A loop tryptophan, with its broad indole ring, was the most distinctive residue at this site on the target, a bacterial cupin domain-containing protein. The binder was a nanobody. The structures and binding outcomes described here were all computed, with no affinity measurements behind them.

Target sequence: MNEPVRYPALQVVDLEAEGAKVTDSYRNMVINRVNGSCLRLAVFDGNYRWHYHPKSDELFIVIEGCLALDLEGGRELHLHPWQSVTIPAMTVHRTRAIGRTVNLCFEELAAETVFVE

Starting nanobody: EVQLVESGGGVVQPGGSLRLSCAASGFTLSNYNMYWYRQAAGIERELIAAILPDGETHYVDSVKGRFTISRDNSENTMYLQMNSLRAEDTGLYYCATFRVSASPKLYRYWGQGTLVTVSS

Backbone model:
């Protein structure tokens, strides 16, 4: 992970305002660092490839829109604003935005991603 | 036609060992991520081990140190060496691979499964 952390410690961040600023069709940025992990903010509409993280969990939180997390076996988890879910390591999943969606992700800075193919 | 055939399952005492095989036909397994899944009664299938084309391996914590995934590319066969077996390892074991397609849906090939029973 080479992406710079957008805000230093002790600076208050308005996450709703950060999402609202994004006019691009896609944006993903590291907002804060917490130890070896980070809080990311993403704005998008569309889907991301099926994958898993071999060694790390990740936490999804939605602040605007609706995020579907598709799991193996046809199971779907739907997150609406202020809902969250942890996806454990070695869990094959994909993310799918249903309309313009702003979500947070808390994950390791150096998380590995394995695309399934 | 892509086919995966698992074998090597059986009944074993706690602490015992088994070696599962997954014979592949219709594709060269070393070109794809290959996976072992297991399914205990009343639970959805879970990924437990993976081997990537470059030989890198991944394991869930519950099997790490006890199970070893490997392959023999000349026989187009993948293996799962299972040591120090526990009652919670009981279940159907499947090998799997995924096929990348133009569709965003996950497309997956499975074997029939081989049953492992760990009982005292």
């Amino acid at each position: 992970m080479n992406e710079p952390v957008r805000y230093p410690a002790l600076q208050v961040v308005d996450l709703e305002a950060e999402g609202a600023k994004v006019t691009d069709s896609y944006r993903n940025m590291v907002i804060n660092r917490v130890n070896g992990s980070c809080l990311r903010l993403a704005v998008f509409d569309g889907n991301y490839r099926w994958h898993y993280h071999p060694k790390s969990d990740e936490l999804f939180i939605v602040i605007e829109g609706c995020l579907a997390l598709d799991l193996e076996g046809g199971r779907e988890l739907h997150l609406h604003p202020w809902q969250s879910v942890t996806i454990p390591a070695m869990t094959v999943h994909r993310t799918r935005a249903i309309g313009r969606t702003v979500n947070l992700c808390f994950e390791e800075l150096a998380a590995e991603t394995v695309f399934v193919e | 036609e892509v086919q995966l055939v698992e074998s090597g399952g059986g009944v074993v005492q706690p602490g015992g060992s088994l070696r599962l095989s997954c014979a592949a036909s219709g594709f060269t397994l070393s070109n794809y991520n290959m996976y072992w899944y297991r399914q205990a009664a009343g639970i959805e299938r879970e990924l437990i081990a993976a081997i990537l084309p470059d030989g890198e391996t991944h394991y869930v914590d519950s099997v790490k140190g006890r199970f070893t995934i490997s392959r023999d590319n000349s026989e187009n066969t993948m293996y799962l060496q299972m040591n120090s077996l526990r009652a919670e390892d009981t279940g159907l074991y499947y090998c799997a691979t995924f096929r990348v397609s133009a569709s965003p849906k996950l497309y997956r090939y499975w074997g029939q499964g081989t049953l492992v029973t760990v009982s005292s």

Numbering runs sequentially along each chain, without an antibody scheme. At the start, the nanobody's CDR3 lay against that tryptophan, Trp50, and against target Glu72, Val116 and Glu117. CDR1 met the target's C-terminal stretch, while CDR2 and nearby framework covered target Tyr52, Pro54 and Met90. Each trial mutated the best design so far, called the template.

## Trial 1: positions 52 and 97

With Leu52Tyr and Thr97His, predicted binding deteriorated relative to the template. Binder Leu52, in CDR2, had only grazed target Tyr52, and Thr97 in CDR3 had made no steady contact. The variant could not be placed confidently on the target. Either new ring may have been too bulky, but their effects could not be separated.

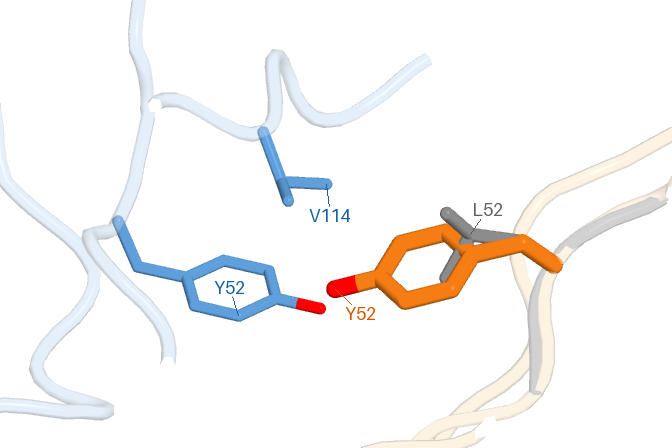
Leu52Tyr laid onto the template's pose, with the old side chain gray, the new one orange, and target Tyr52 and Val114 blue. These views use one predicted model apiece and draw its polar contacts as dashes; some don't hold up in repeat predictions, and the text doesn't count them.

## Trial 2: positions 58 and 59

For the His58Leu and Tyr59Phe variant, the computed strength of binding shrank. In CDR2, His58 had hydrogen-bonded to target Tyr52 and rested against Pro54 and Met90, whereas binder Tyr59 merely brushed Met90. No reliable pose emerged. Leucine cannot supply the imidazole's hydrogen bond, which made it the likelier cause, though it was not tested alone.

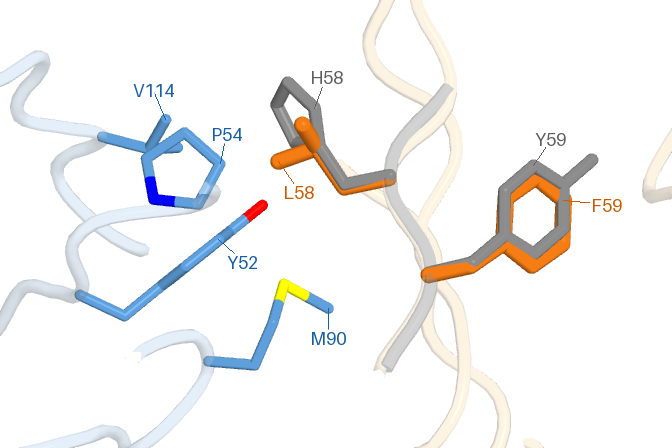
His58Leu and Tyr59Phe laid onto the template's pose, beside target Tyr52, Pro54, Met90 and Val114.

## Trial 3: positions 58 and 106

The modelled interaction of the His58Asn and Leu106Tyr variant lost strength against the template. Leu106, in CDR3, had packed against target Trp50 and Val116, and with it and His58 replaced, the pose became uncertain. Asparagine can hydrogen-bond but has no ring to lay against target Pro54 and Met90, while tyrosine needs more room than leucine. Either could have mattered.

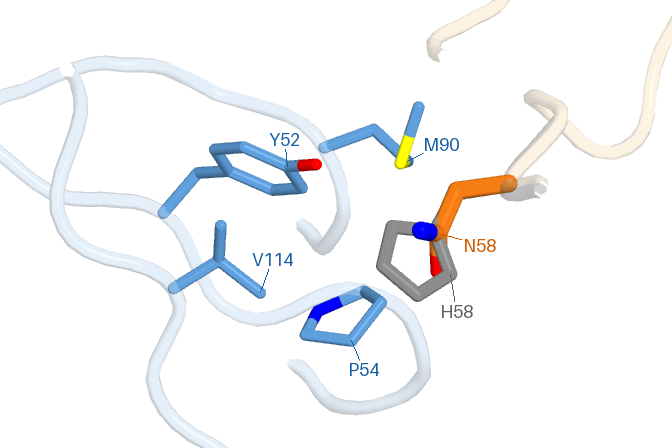
His58Asn laid onto the template's pose, beside target Tyr52, Pro54, Met90 and Val114.

## Trial 4: position 33

With Asn33Leu alone, predicted binding deteriorated. This CDR1 asparagine had hydrogen-bonded to the backbone of target Phe115, and the mutant found no convincing pose. Leucine is similar in size but nonpolar, so the target's exposed backbone probably needed a hydrogen-bonding partner here.

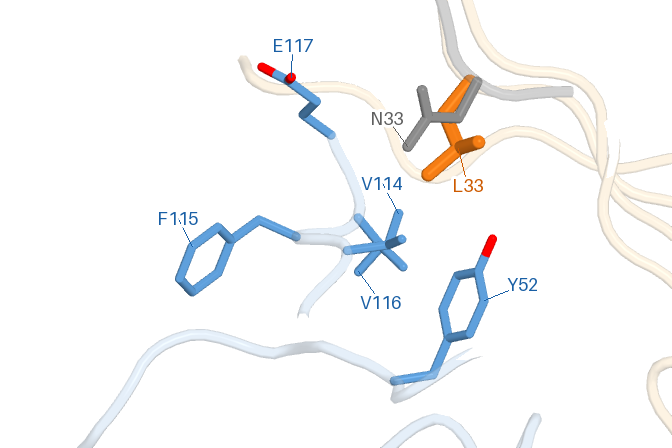
Asn33Leu laid onto the template's pose, with target Tyr52 and Val114 through Glu117.

## Trial 5: positions 56 and 106

For the Glu56His and Leu106Asn variant, the expected strength of binding persisted at about the same level. Glu56 in CDR2 had sat near the like charge of target Glu112, and binder Leu106 against Trp50 and Val116. Neither replacement held a steady contact, and the nanobody adopted a different pose. Relief of repulsion may have offset lost packing, although the changed pose left that reading doubtful. The starting design remained the template.

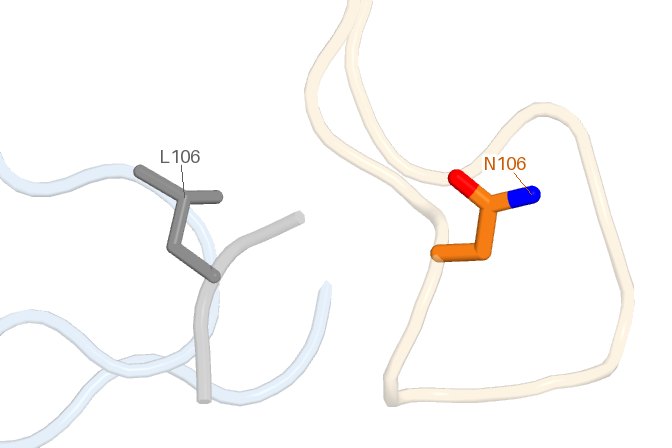
Leu106Asn, with the old binder laid onto the new pose and no target residue near enough to draw.

## Trial 6: positions 33 and 106

The computed interaction of the Asn33Ile and Leu106Arg variant lost strength against the template. It had no dependable pose. Isoleucine could not reproduce the side-chain hydrogen bond to target Phe115, and arginine brought a charge to what had been a hydrophobic contact with Trp50 and Val116. Both were plausible liabilities.

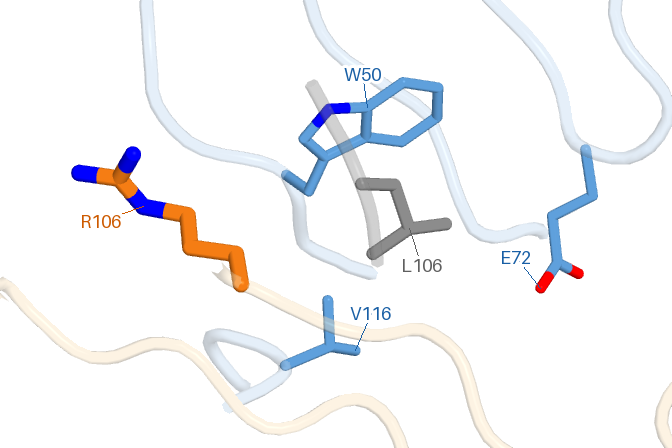
Leu106Arg laid onto the template's pose, with target Trp50, Glu72 and Val116.

## Trial 7: positions 99 and 104

With Arg99His and Pro104Gly, both in CDR3, predicted binding improved greatly. Arg99 had only skimmed target Glu117, and histidine made no lasting contact. Glycine kept proline's backbone hydrogen bonding to target Trp50 and Arg94. The gains appeared elsewhere: binder Leu52 now packed against target Val114, and binder Val100 against Trp50. Removing proline's constraint may have let the loop settle, but neither mutation could be credited alone. This variant became the template.

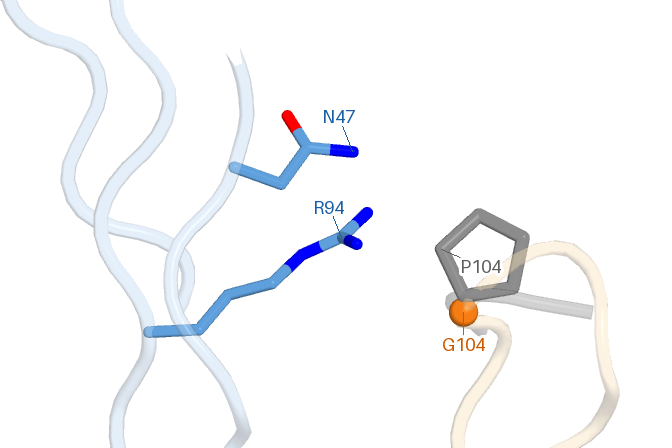
Pro104Gly, with target Asn47 and Arg94.

## Trial 8: position 33

For the Asn33Gly variant, the modelled strength of binding shrank. Glycine lost the hydrogen bond to target Phe115 and made no steady contact instead. A bond in the template between binder Tyr35 and the backbone of target Val116 also disappeared, suggesting that the asparagine helped hold CDR1 in register with this stretch.

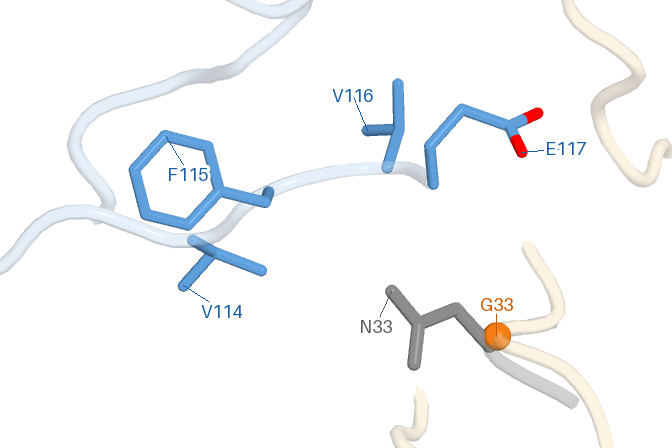
Asn33Gly, with target Val114, Phe115, Val116 and Glu117.

## Trial 9: position 104

The predicted interaction of the Gly104Gln variant gained strength over the template. The contacts did not explain this. Glycine's backbone bonds to target Trp50 and Arg94 were gone, glutamine had no stable partner, and binder Val100 no longer packed against Trp50. The glutamine was carried forward.

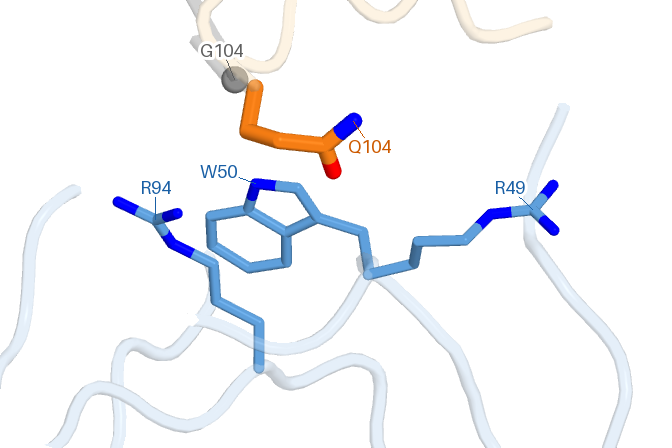
Gly104Gln, with target Arg49, Trp50 and Arg94.

## Trial 10: positions 59 and 104

With Tyr59Ile and Gln104Lys, computed binding deteriorated relative to the template. Binder Tyr59 had lightly touched target Pro54 and Met90, and isoleucine grazed only Met90. Neither glutamine nor lysine at 104 held a steady contact. A positive charge might be unwelcome near target Arg49 and Arg94, but such small contact changes offered no clear explanation.

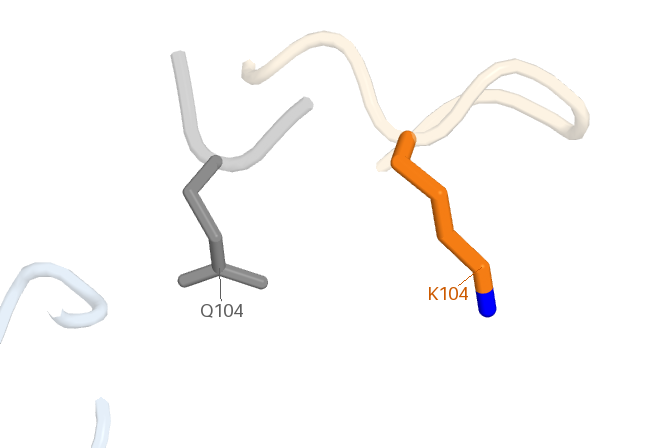
Gln104Lys, with the old binder laid onto the new pose and no target residue near enough to draw.

## Trial 11: position 100

For the Val100Leu variant, the predicted strength of binding shrank sharply. This CDR3 valine had lain against target Glu117, and with leucine the complex could not be modelled confidently. Since both are hydrophobic, shape was the likely issue: the shorter, beta-branched valine may have fitted a tight space or steadied the loop.

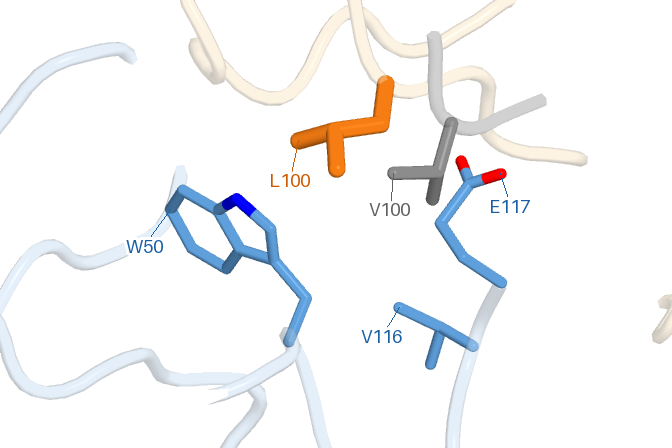
Val100Leu, with target Trp50, Val116 and Glu117.

## Trial 12: position 106

The modelled interaction of the Leu106Gly variant lost much of the template's strength. Leucine had rested on target Trp50, and without its side chain no trustworthy pose remained. Lost packing on the indole, added loop flexibility or both could have been responsible. Asparagine had been tolerated here earlier, but alongside another mutation and in a different pose.

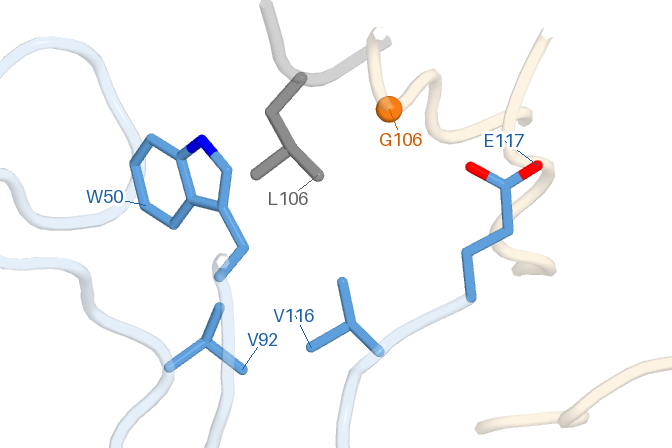
Leu106Gly laid onto the template's pose, with target Trp50, Val92, Val116 and Glu117.

## Trial 13: positions 33 and 58

With Asn33Tyr and His58Asp, expected binding deteriorated severely. The original residues had hydrogen-bonded to target Phe115 and Tyr52, respectively, and the variant's placement was uncertain. Tyrosine was probably too long to take over asparagine's bond, while aspartate put a charge where a ring had packed against target Tyr52, Pro54 and Met90. The loss could not be apportioned between them.

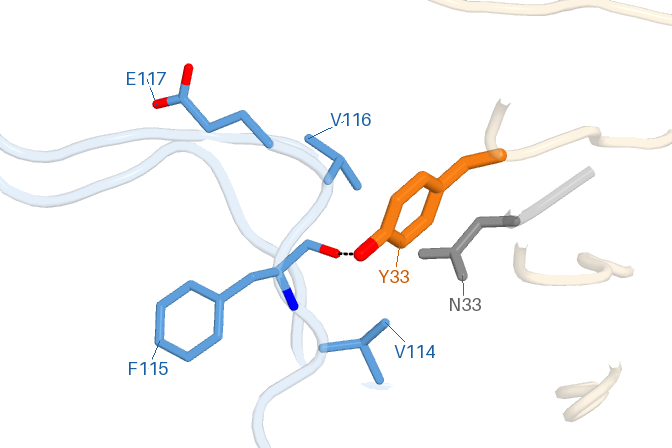
Asn33Tyr, with target Val114, Phe115, Val116 and Glu117.

## Trial 14: positions 35 and 100

For the Tyr35Phe and Val100Arg variant, the computed strength of binding shrank steeply. Tyr35 in CDR1 had packed against target Tyr52 and hydrogen-bonded to the Val116 backbone, while binder Val100 contacted Glu117. No credible pose survived. Phenylalanine lacks the hydroxyl, and arginine, despite complementing the glutamate's charge, may have fitted poorly, as leucine apparently had.

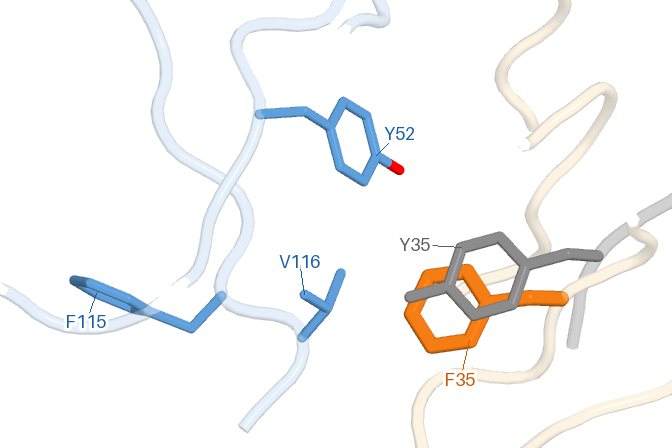
Tyr35Phe, with target Tyr52, Phe115 and Val116.

## Trial 15: position 108

The predicted interaction of the Arg108Gln variant gained strength over the template. This CDR3 arginine had formed a salt bridge with target Glu72. Glutamine instead packed against Glu72 and hydrogen-bonded to the backbone of neighbouring Gly73.

Other contacts shifted too. Binder Phe98 reached target Glu72, Val100 returned to target Trp50, and Gln104 gained a hydrogen bond to that tryptophan's backbone. Binder Tyr35 lost its bond to target Val116, and framework Val60 its packing against Met90. The shorter, neutral side chain may have let CDR3 seat more closely, outweighing a salt bridge, which is often worth little when exposed to water. This variant became the template.

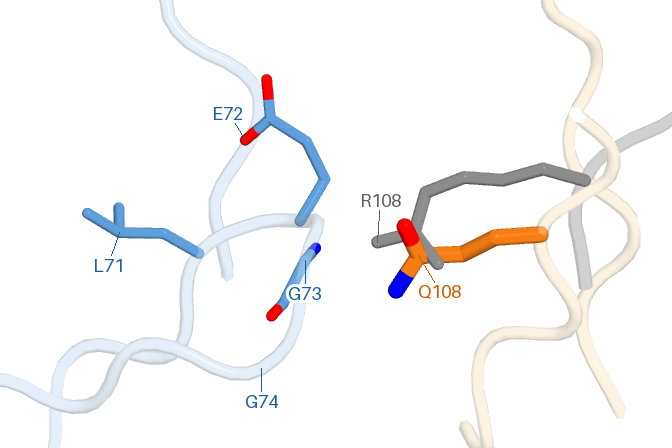
Arg108Gln, with target Leu71, Glu72, Gly73 and Gly74.

## Trial 16: positions 104 and 106

With Gln104Gly and Leu106Tyr, modelled binding deteriorated greatly. Binder Gln104 had by now been lying against target Asn47, Arg49 and Trp50 and hydrogen-bonding to the tryptophan, while Leu106 packed against target Trp50 and Glu72. The variant had no well-defined pose. Glycine removed the amide side chain and tyrosine may have crowded the indole, though their shares were unresolved. Neither was kept.

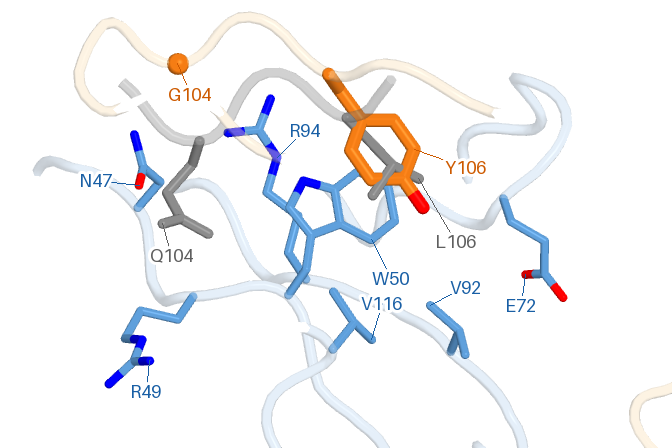
Gln104Gly and Leu106Tyr laid onto the template's pose, with target residues including Asn47, Arg49, Trp50 and Glu72.

## The best design and the target's preferences

The best design was that of trial 15, which differed from the start by Arg99His, Pro104Gln and Arg108Gln. It was predicted to bind far better than the starting nanobody, with a confidently modelled interface.

Final nanobody: EVQLVESGGGVVQPGGSLRLSCAASGFTLSNYNMYWYRQAAGIERELIAAILPDGETHYVDSVKGRFTISRDNSENTMYLQMNSLRAEDTGLYYCATFHVSASQKLYQYWGQGTLVTVSS

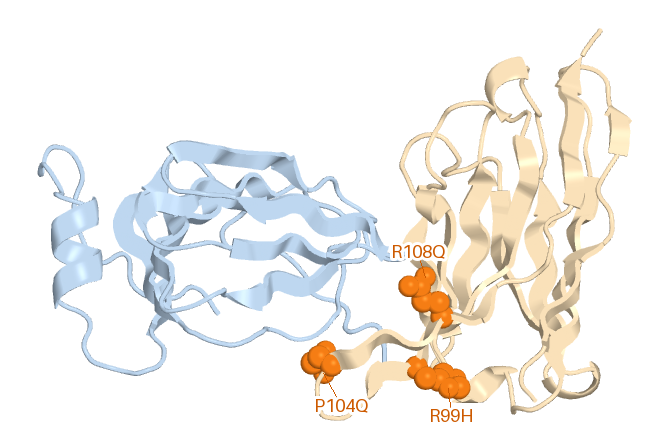
The whole final complex, with the target pale blue, the binder pale orange and the side chains that differ from the start as orange spheres.

Around target Trp50, the predictions favored aliphatic packing from a compact valine at binder position 100 and a leucine at 106. They favored neutral amides facing target backbone: Asn33 at Phe115 and Val116, Gln104 at Trp50, and Gln108 at Gly73, even at the price of a salt bridge.

The binder's rings covered much of the rest, with His58 and Tyr35 at target Tyr52, and Tyr37, Phe98 and Trp110 at target Glu72, although none was probed alone. The value of binder His99, and of removing the charge at Glu56, remained unsettled.

The predictions argued most directly against lengthening Val100, stripping Leu106 to glycine, or giving up the amide of Asn33. On the weaker evidence of paired mutations, they also favored keeping His58 and avoiding tyrosine or arginine at binder position 106.